Interviewer: How does a small helical binder grip a surface that mixes greasy methionines and phenylalanines with positive charges and exposed loop backbone? That is the problem posed by this site on a putative glutathione S-transferase from Alphaproteobacteria.

The target is: MTYTLYAAPGACSRVPMMALEEAGADFDVELVRFMRGAHRAPDFLALNPAGKVPVLVTPDGPLTENVAIATYLAGRHPGLLPDLSDPYEAARITANLAYVSSTLHPIVTRIRMPMFMADGDAAQGSVREKAMEMMRMHATTVDAALGAGPWWYGDDWSVQDAYVYWVWFRITGAGFPGEDYPAWAAHAARMEARASVQRALARDARLQAMLENEGLAVPMR

The starting binder is: GDDDDDALRAMYERLAEFHQALTAAFRRREERGEEPDDEEDEALFEPDDEELDVLARLMRDPMTLMAMSEQRRRVVFRRLRRGAERR

In silico complex, binder last:
Amino acid sequence: MTYTLYAAPGACSRVPMMALEEAGADFDVELVRFMRGAHRAPDFLALNPAGKVPVLVTPDGPLTENVAIATYLAGRHPGLLPDLSDPYEAARITANLAYVSSTLHPIVTRIRMPMFMADGDAAQGSVREKAMEMMRMHATTVDAALGAGPWWYGDDWSVQDAYVYWVWFRITGAGFPGEDYPAWAAHAARMEARASVQRALARDARLQAMLENEGLAVPMR
Amino acid sequence: GDDDDDALRAMYERLAEFHQALTAAFRRREERGEEPDDEEDEALFEPDDEELDVLARLMRDPMTLMAMSEQRRRVVFRRLRRGAERR
């Protein structure tokens, strides 16, 4: 069984990439060249009308959204999420993933791309400053959740860890003071030491190298 | 695609060429210990009036913006402002 993951270096496509490596799944990675408009091409829009990565092509069809992809992969591969057989616990696990996707991820975007919300340097600066303030509040929550360590759910790694690590990667790369959140910082170091994560980061680095060779790369952080 | 798709594809090609040129200029200046040069960077990207309309549409696309460096975004937005003031 082979999956195909449509990805771009540094994007949230890292989350399913880490999940696939952790599962030991057989998968190919397809680079989506946003600078060449690949995301707006008819064949890509047929896979994802939103024109975004990730897209995971499975034997059952294409999937989008990190929460959905994580849930699907956990149903086919052990060790990606805690046991989902109890409806209440499955809902709590989903709520944690949704917290990252619907609360943290949009704040990442406001920190990194304030021009999506405002025109002009002063207004963009205000958007970024407010987003940093909001992220500091949520970082206290994330730091506390990770303080019991080593992973979000305790002794067992899950895709929840991959998604919160991706948030860390993007915000600290944009100037967020990660040193104020020692449990999150320690968690990020544990992620970077994990073999499956290292393999996913190496795949992402190869996508970056392809763009560098084409003169189209931007910093991943 | 139709005429609109062709114009959009052509503008993505222009932006890719600009990014490549800017990357080369940045590498050259870094190797020589030189300072940034906004005038040189702006000269690398000179869209005409018809292209400015297509460019304005592209600069609203979040994925396109995320694929651009801050320096490149700055140059493109400056060109858009000058085009709007002239028109």
């Amino acid at each position: 069984m082979t999956y195909t993951l449509y990805a771009a270096p540094g994007a949230c496509s890292r989350v399913p990439m880490m999940a696939l490596e952790e599962a030991g799944a057989d998968f190919d990675v397809e680079l989506v060249r946003f600078m060449r408009g690949a995301h707006r091409a008819p064949d890509f829009l047929a896979l994802n009308p939103a024109g975004k990565v990730p897209v995971l092509v499975t034997p059952d069809g294409p999937l989008t959204e990190n929460v959905a992809i994580a849930t699907y992969l956990a149903g086919r591969h052990p060790g990606l999420l805690p046991d989902l057989s109890d409806p209440y616990e499955a809902a709590r696990i989903t709520a944690n993933l949704a917290y990252v996707s619907s609360t943290l991820h949009p704040i990442v975007t406001r920190i990194r791309m304030p021009m999506f919300m405002a025109d002009g340097d002063a207004a963009q600066g205000s958007v970024r400053e407010k987003a940093m303030e909001m992220m500091r509040m949520h970082a206290t929550t994330v730091d506390a959740a990770l303080g019991a360590g080593p992973w979000w759910y305790g002794d067992d790694w899950s895709v929840q860890d991959a998604y919160v690590y991706w948030v860390w990667f993007r915000i600290t790369g944009a100037g967020f003071p990660g040193e104020d959140y020692p449990a999150w910082a320690a968690h990020a170091a544990r992620m970077e030491a994990r073999a499956s994560v290292q393999r996913a980061l190496a795949r992402d680095a190869r996508l970056q190298a392809m763009l560098e060779n084409e003169g189209l790369a931007v910093p991943m952080r | 695609g139709d005429d609109d798709d062709d114009a959009l594809r052509a503008m993505y090609e222009r932006l890719a060429e600009f990014h490549q040129a800017l990357t080369a200029a940045f590498r050259r200046r870094e190797e020589r210990g030189e300072e940034p040069d906004d005038e040189e960077d702006e000269a690398l990207f000179e869209p005409d009036d018809e292209e400015l309309d297509v460019l304005a549409r592209l600069m609203r696309d979040p994925m396109t913006l995320m694929a651009m460096s801050e320096q490149r975004r700055r140059v493109v937005f400056r060109r858009l402002r000058r085009g709007a003031e002239r028109r």

Designer: Every structure and change in binding here is computed, not measured. Each design is built on the best so far, the reference, and compared with it. Mutations are always in the binder.

Interviewer: Gln20, in helix 1, hydrogen-bonds to the target's Glu214 backbone, Arg27 has no steady contact, and Arg73 touches target Met115. Is binding lower or higher after Q20L/R27L/R73K?

Designer: Predicted to be much lower. Leucine cannot make that hydrogen bond, but the model finds no reliable placement for the binder, so the cause is unclear.

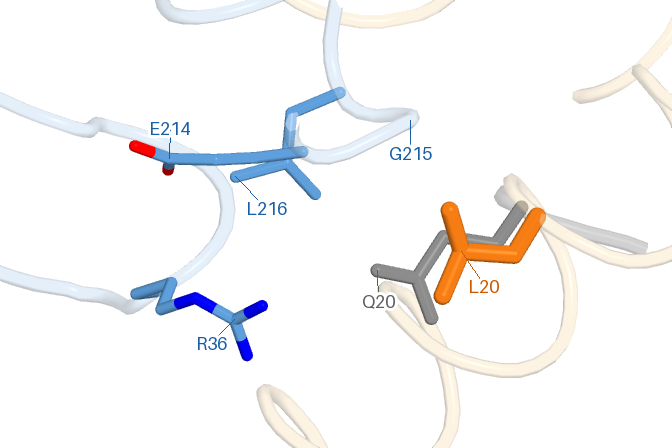
Q20L near target Glu214, Gly215 and Leu216, with the old side chain gray, the new one orange and target residues blue. Each close-up shows one of several predicted models, with close polar atoms joined by dashes; the discussion ignores those that don't recur across predictions.

Interviewer: Pro62, in helix 4, rests on target Phe116, and Arg73 on target Met115. I claim P62Y/R73E binds better than the reference. Agree or disagree?

Designer: Disagree; it is predicted to bind worse. Tyr62 also reaches target Thr109 and Met113, but Glu73 only grazes Met115. Losing arginine's packing or proline's rigidity may outweigh the gains.

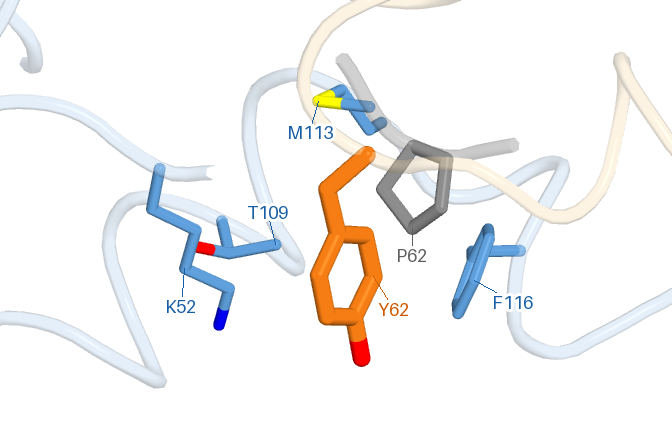
P62Y with target Thr109, Met113 and Phe116.

Interviewer: Asp6 has no steady contact, and Arg72, in helix 5, lies against target Met35. Any penalty from D6E/R72Q?

Designer: None; it's a predicted bonus, and this becomes the reference. Glu6 stays off the target, Gln72 hardly reaches Met35, and binder Phe77 now meets target Met115. Less positive charge may suit this arginine-rich site.

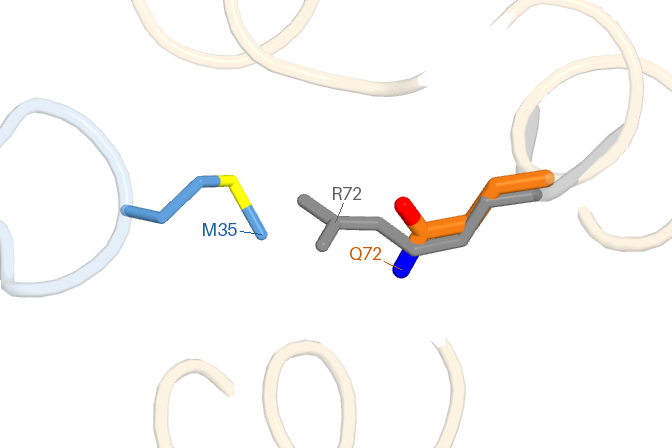
R72Q beside target Met35.

Interviewer: His19 touches target Leu216 and bonds to the Ala217 backbone, while Ala67 sits against target Phe34 and Met35. Lower or higher binding after H19R/A67M?

Designer: Far lower, in the prediction. Arg19 keeps both contacts, while Met67 loses Met35. Perhaps position 67 has little room for a long side chain.

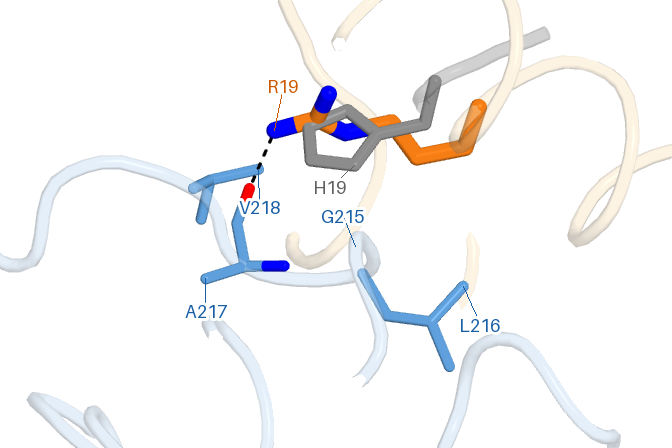
H19R with target Leu216 and Ala217.

Interviewer: Tyr12 covers target Met35, Arg36, Gly37 and Arg40, and Phe77 touches target Met115. Suppose I say Y12A/F77I beats the reference?

Designer: I disagree; modelled binding is worse. Ala12 retains only Arg36, and Ile77 has no steady partner. Removing the rings probably sacrifices useful packing.

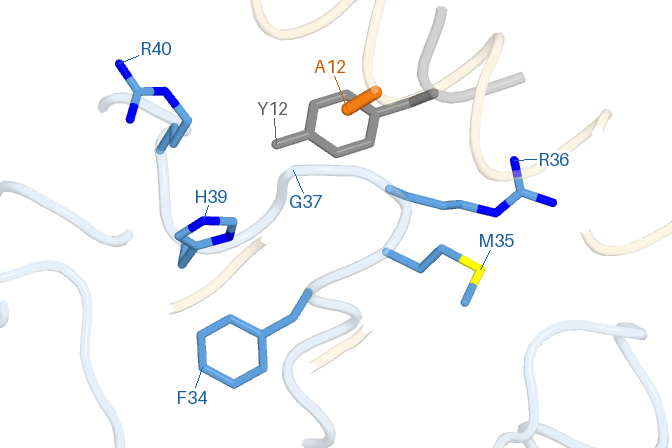
Y12A with target Met35, Arg36, Gly37 and Arg40.

Interviewer: Asp61, in a loop, hydrogen-bonds to target His39, and Met63 nestles among target Phe34, His39 and Lys52. Does D61S/M63D carry a penalty?

Designer: Yes, a predicted penalty. Ser61 loses the bond, and Asp63 keeps only Phe34. Both replacements may be too short to reach the old partners.

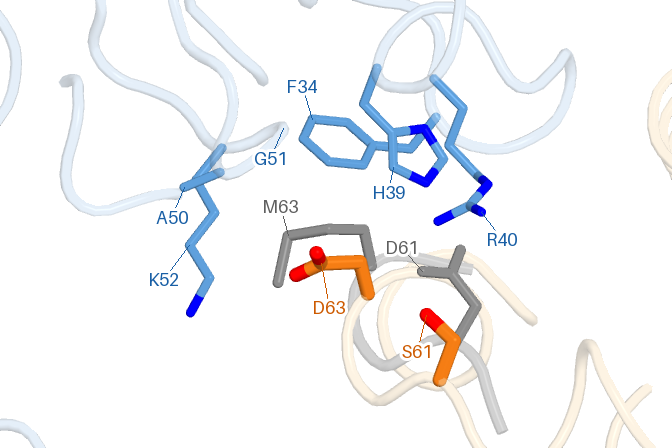
D61S/M63D with target Phe34, His39 and Lys52.

Interviewer: Along helix 4 from Met63, Leu65 touches target Phe116, and Met66 touches target Met113 and Phe116. Does M63L/L65D/M66R lower or raise binding?

Designer: It lowers predicted binding greatly, and the binder shifts. Leu63 keeps methionine's partners, and Asp65 forms salt bridges with target Arg112 and Arg170. Arg66 bonds to target backbone but sits near those same positive charges. Repulsion and lost hydrophobic packing are plausible costs.

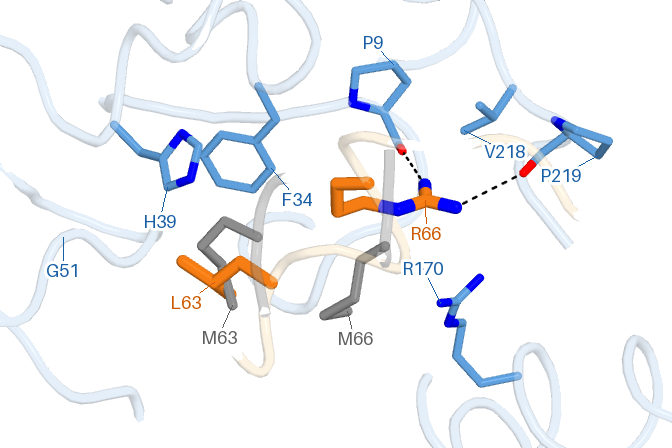
M63L/M66R with target Pro9, Phe34, His39, Arg170 and Pro219.

Interviewer: Gln20 bonds to target Glu214, and Met63 reaches target Phe34, His39 and Lys52. Claim: Q20H/M63V is the better binder. Agree?

Designer: No; it is expected to bind far worse. His20 makes no lasting contact, and Val63 misses Lys52. Valine is short and less suited to helices, which may contribute.

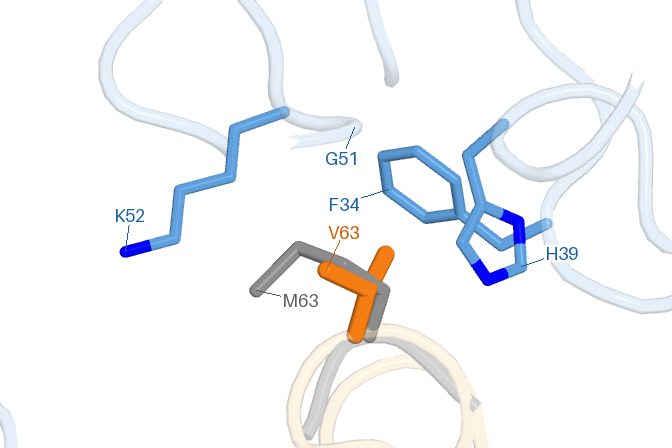
M63V with target Phe34, His39 and Lys52.

Interviewer: Gln20 and Asp61 bond to target Glu214 and His39, respectively, and Ala67 meets target Phe34 and Met35. Any cost to Q20L/D61Y/A67L?

Designer: Yes, a large predicted cost. Both bonds vanish, Leu67 keeps only Phe34, and the binder moves, losing its bond to target Ala217 too. Extra bulk may be displacing it.

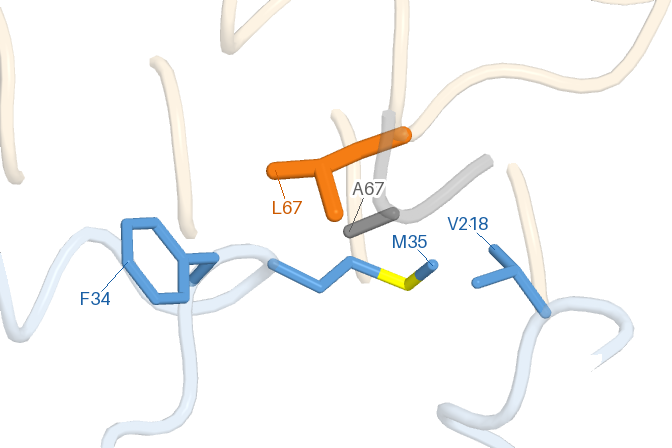
A67L with target Phe34, Met35 and Val218.

Interviewer: Ala16 grazes target Met35, Gly215 and Leu216, Gln20 bonds to target Glu214, and Phe77 touches target Met115. Lower or higher after A16Y/Q20F/F77N?

Designer: Computed binding is much lower. Tyr16 lies against target Arg36 and Leu216, but Phe20 lacks the bond and Asn77 leaves Met115. The added packing apparently cannot compensate.

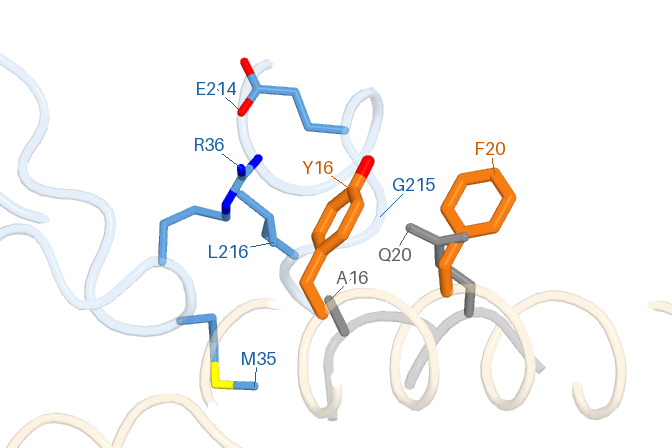
A16Y/Q20F with target Arg36, Glu214, Gly215 and Leu216.

Interviewer: Tyr12 covers target Met35 through Gly37 plus Arg40, and Leu65 meets target Phe116. Would you agree that Y12W/L65K binds better?

Designer: No; it is predicted to be about equal, so the reference stays. Trp12 trades Arg40 for target His39, and Lys65 leans on target Met115. Another broad ring and lysine's hydrocarbon stem may be adequate substitutes.

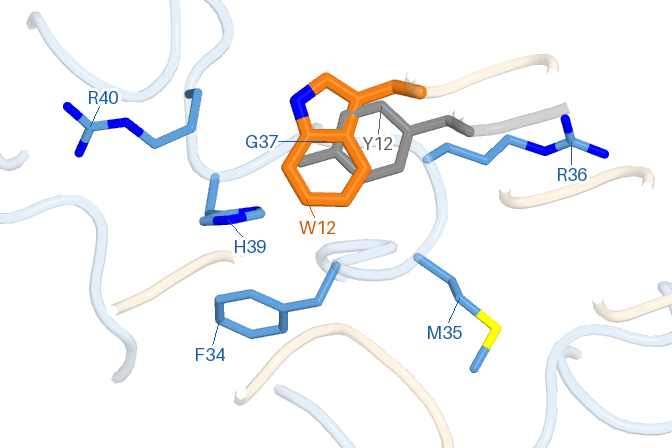
Y12W with target Met35, Arg36, Gly37 and His39.

Interviewer: Ala16 only brushes the target, Leu65 touches its Phe116, and Arg73 its Met113 and Met115. Any penalty from A16W/L65F/R73V?

Designer: Yes, a heavy one in the prediction. No dependable pose emerges, so contacts cannot explain it.

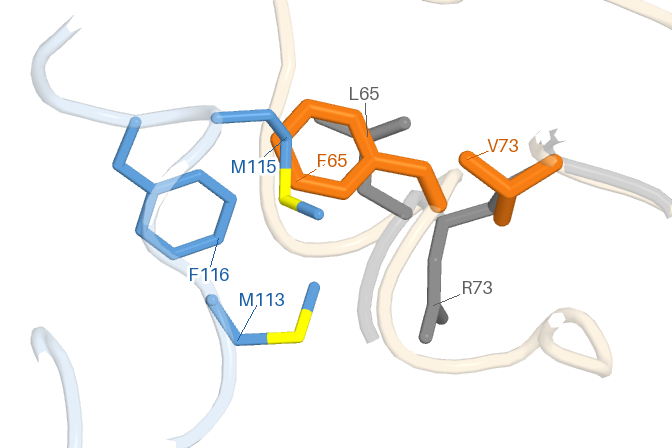
L65F/R73V laid onto the reference pose, with target Met113, Met115 and Phe116.

Interviewer: His19 touches target Leu216 and bonds to Ala217, while Thr64 skims target Phe34, Met35 and His39. Is binding lower or higher after H19N/T64I?

Designer: Predicted to be higher, making this the reference. Asn19 bonds to the backbones of target Gly215 and Ala217, and Ile64 settles against Met35 and His39, although binder Gln20 loses its hydrogen bond. An amide suits exposed backbone and isoleucine suits methionine, so either mutation could be responsible.

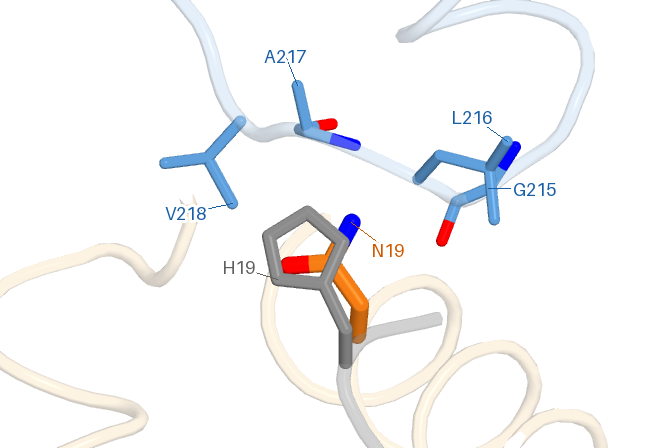
H19N with target Gly215, Leu216 and Ala217.

Interviewer: Leu15, in helix 1, rests on target Met35, and Arg73 on target Met113. I claim L15S/R73K improves binding. Agree?

Designer: Disagree; predicted binding is far worse. Ser15 abandons Met35, and Lys73 bonds to target Arg112's backbone, close to its positive charge. Lost packing or repulsion could be to blame.

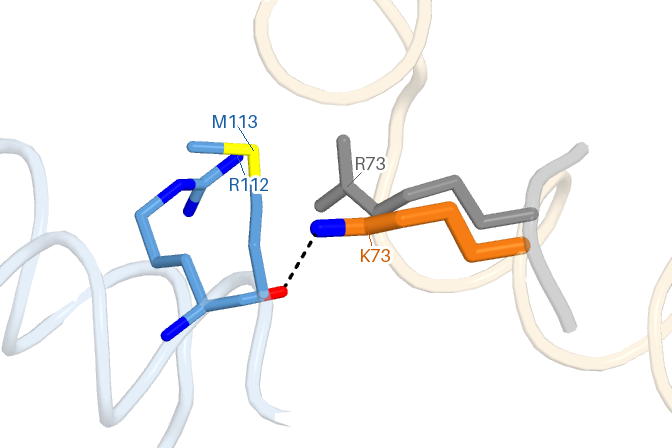
R73K with target Arg112 and Met113, the old binder laid onto the new pose.

Interviewer: Tyr12 covers target Met35 through Gly37, Thr23 grazes target Val218, and Ile64 meets target Met35 and His39. Is there a penalty for Y12Q/T23G/I64R?

Designer: Yes, a large computed one. Gln12 bonds to Met35's backbone, and Arg64 keeps isoleucine's partners but approaches target Arg40. That repulsion, the missing ring and glycine loosening helix 1 are all candidates.

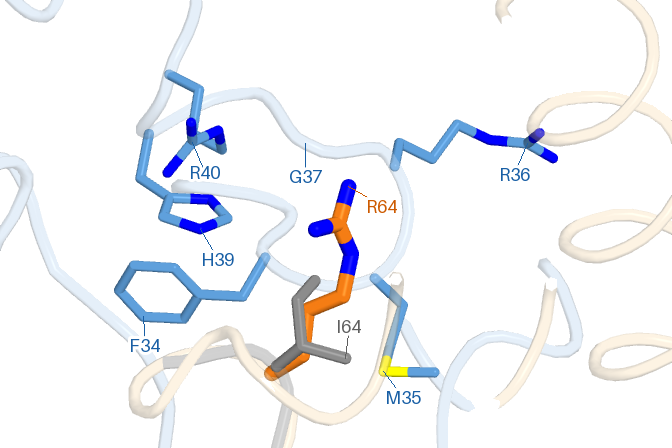
I64R with target Met35, His39 and Arg40.

Interviewer: Asn19 bonds to target Gly215 and Ala217, and Pro62 touches target Phe116. Lower or higher after N19F/P62V?

Designer: Much lower, by prediction. Phenylalanine cannot supply those side-chain bonds, though the pose is too uncertain to confirm that explanation.

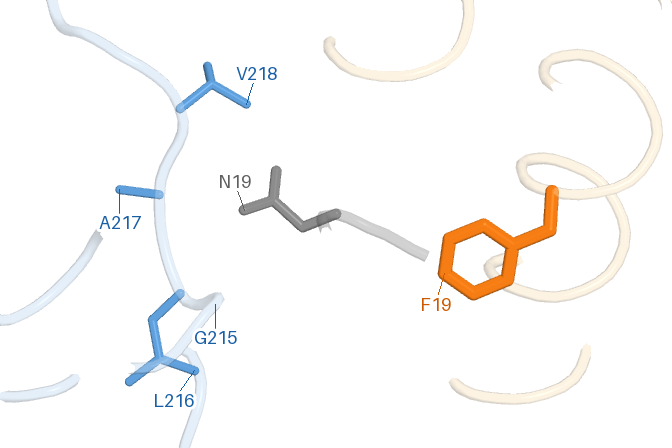
N19F laid onto the reference pose, with target Gly215 and Ala217.

Interviewer: Arg9 and Phe26, in helix 1, and Glu50, in helix 3, have no steady target contacts. Claim: R9E/F26M/E50S binds better. Agree or disagree?

Designer: Agree; it is predicted to bind better and becomes the reference. The new residues make no steady contacts either, so the interface doesn't explain the gain.

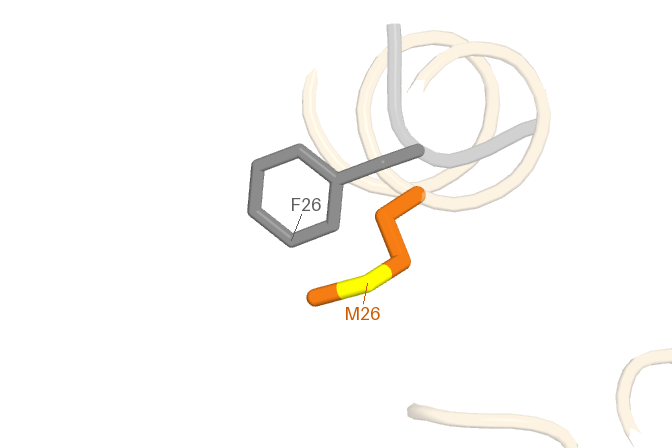
F26M, with no target residue near enough to draw.

Interviewer: Gln20 touches target Gly215, loop residue Met68 target Met35, and Arg73 target Met113 and Met115. Any penalty from Q20M/M68V/R73K?

Designer: Yes, a steep predicted penalty. Met20 and Val68 keep the old partners, but Lys73 trades Met113 for a bond to target Arg112's backbone, and binder Met66 loses target Phe116. Poorer packing on that patch may be the reason.

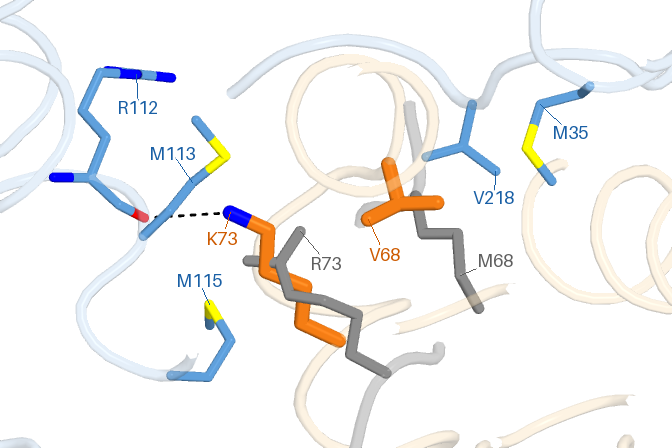
M68V/R73K with target Met35, Arg112, Met113 and Met115.

Interviewer: Which design is best overall?

Designer: The one carrying D6E/R9E/H19N/F26M/E50S/T64I/R72Q, which has a confidently modelled interface and is predicted to bind far better than the start.

Its sequence is: GDDDDEALEAMYERLAEFNQALTAAMRRREERGEEPDDEEDEALFEPDDSELDVLARLMRDPMILMAMSEQQRRVVFRRLRRGAERR

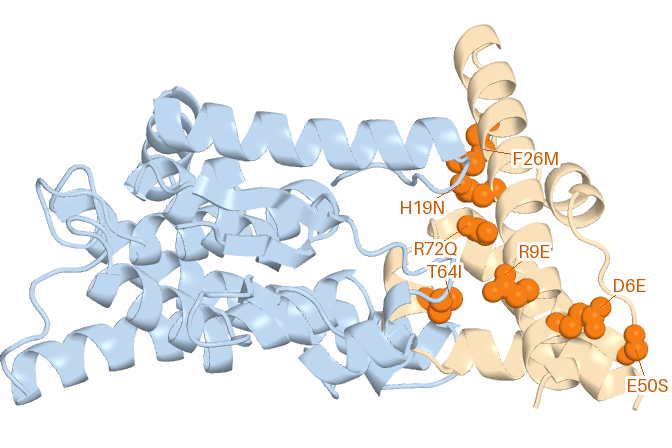
The final complex, target pale blue and binder pale orange, with side chains that differ from the start as orange spheres.

Interviewer: What does this target want from a binder?

Designer: The predictions favor nonpolar packing on two patches. Binder Leu15, Met63, Ile64, a small Ala67 and Met68 cover the region around target Phe34, Met35 and His39, helped by an aromatic ring at position 12. Binder Pro62, Leu65, Met66 and the long Arg73 cover target Met113, Met115 and Phe116.

They also favor matched polar groups: a compact amide at position 19 for the target's Gly215 and Ala217 backbone, Asp61 for target His39 and Arg40, and Glu13 for target Arg36.

They disfavor bulk at binder positions 16 and 67, positive charge at 64 and 66, short side chains at 15 and 63, and replacing Gln20 or Arg73. Because the mutations come in groups, each of these preferences remains an inference.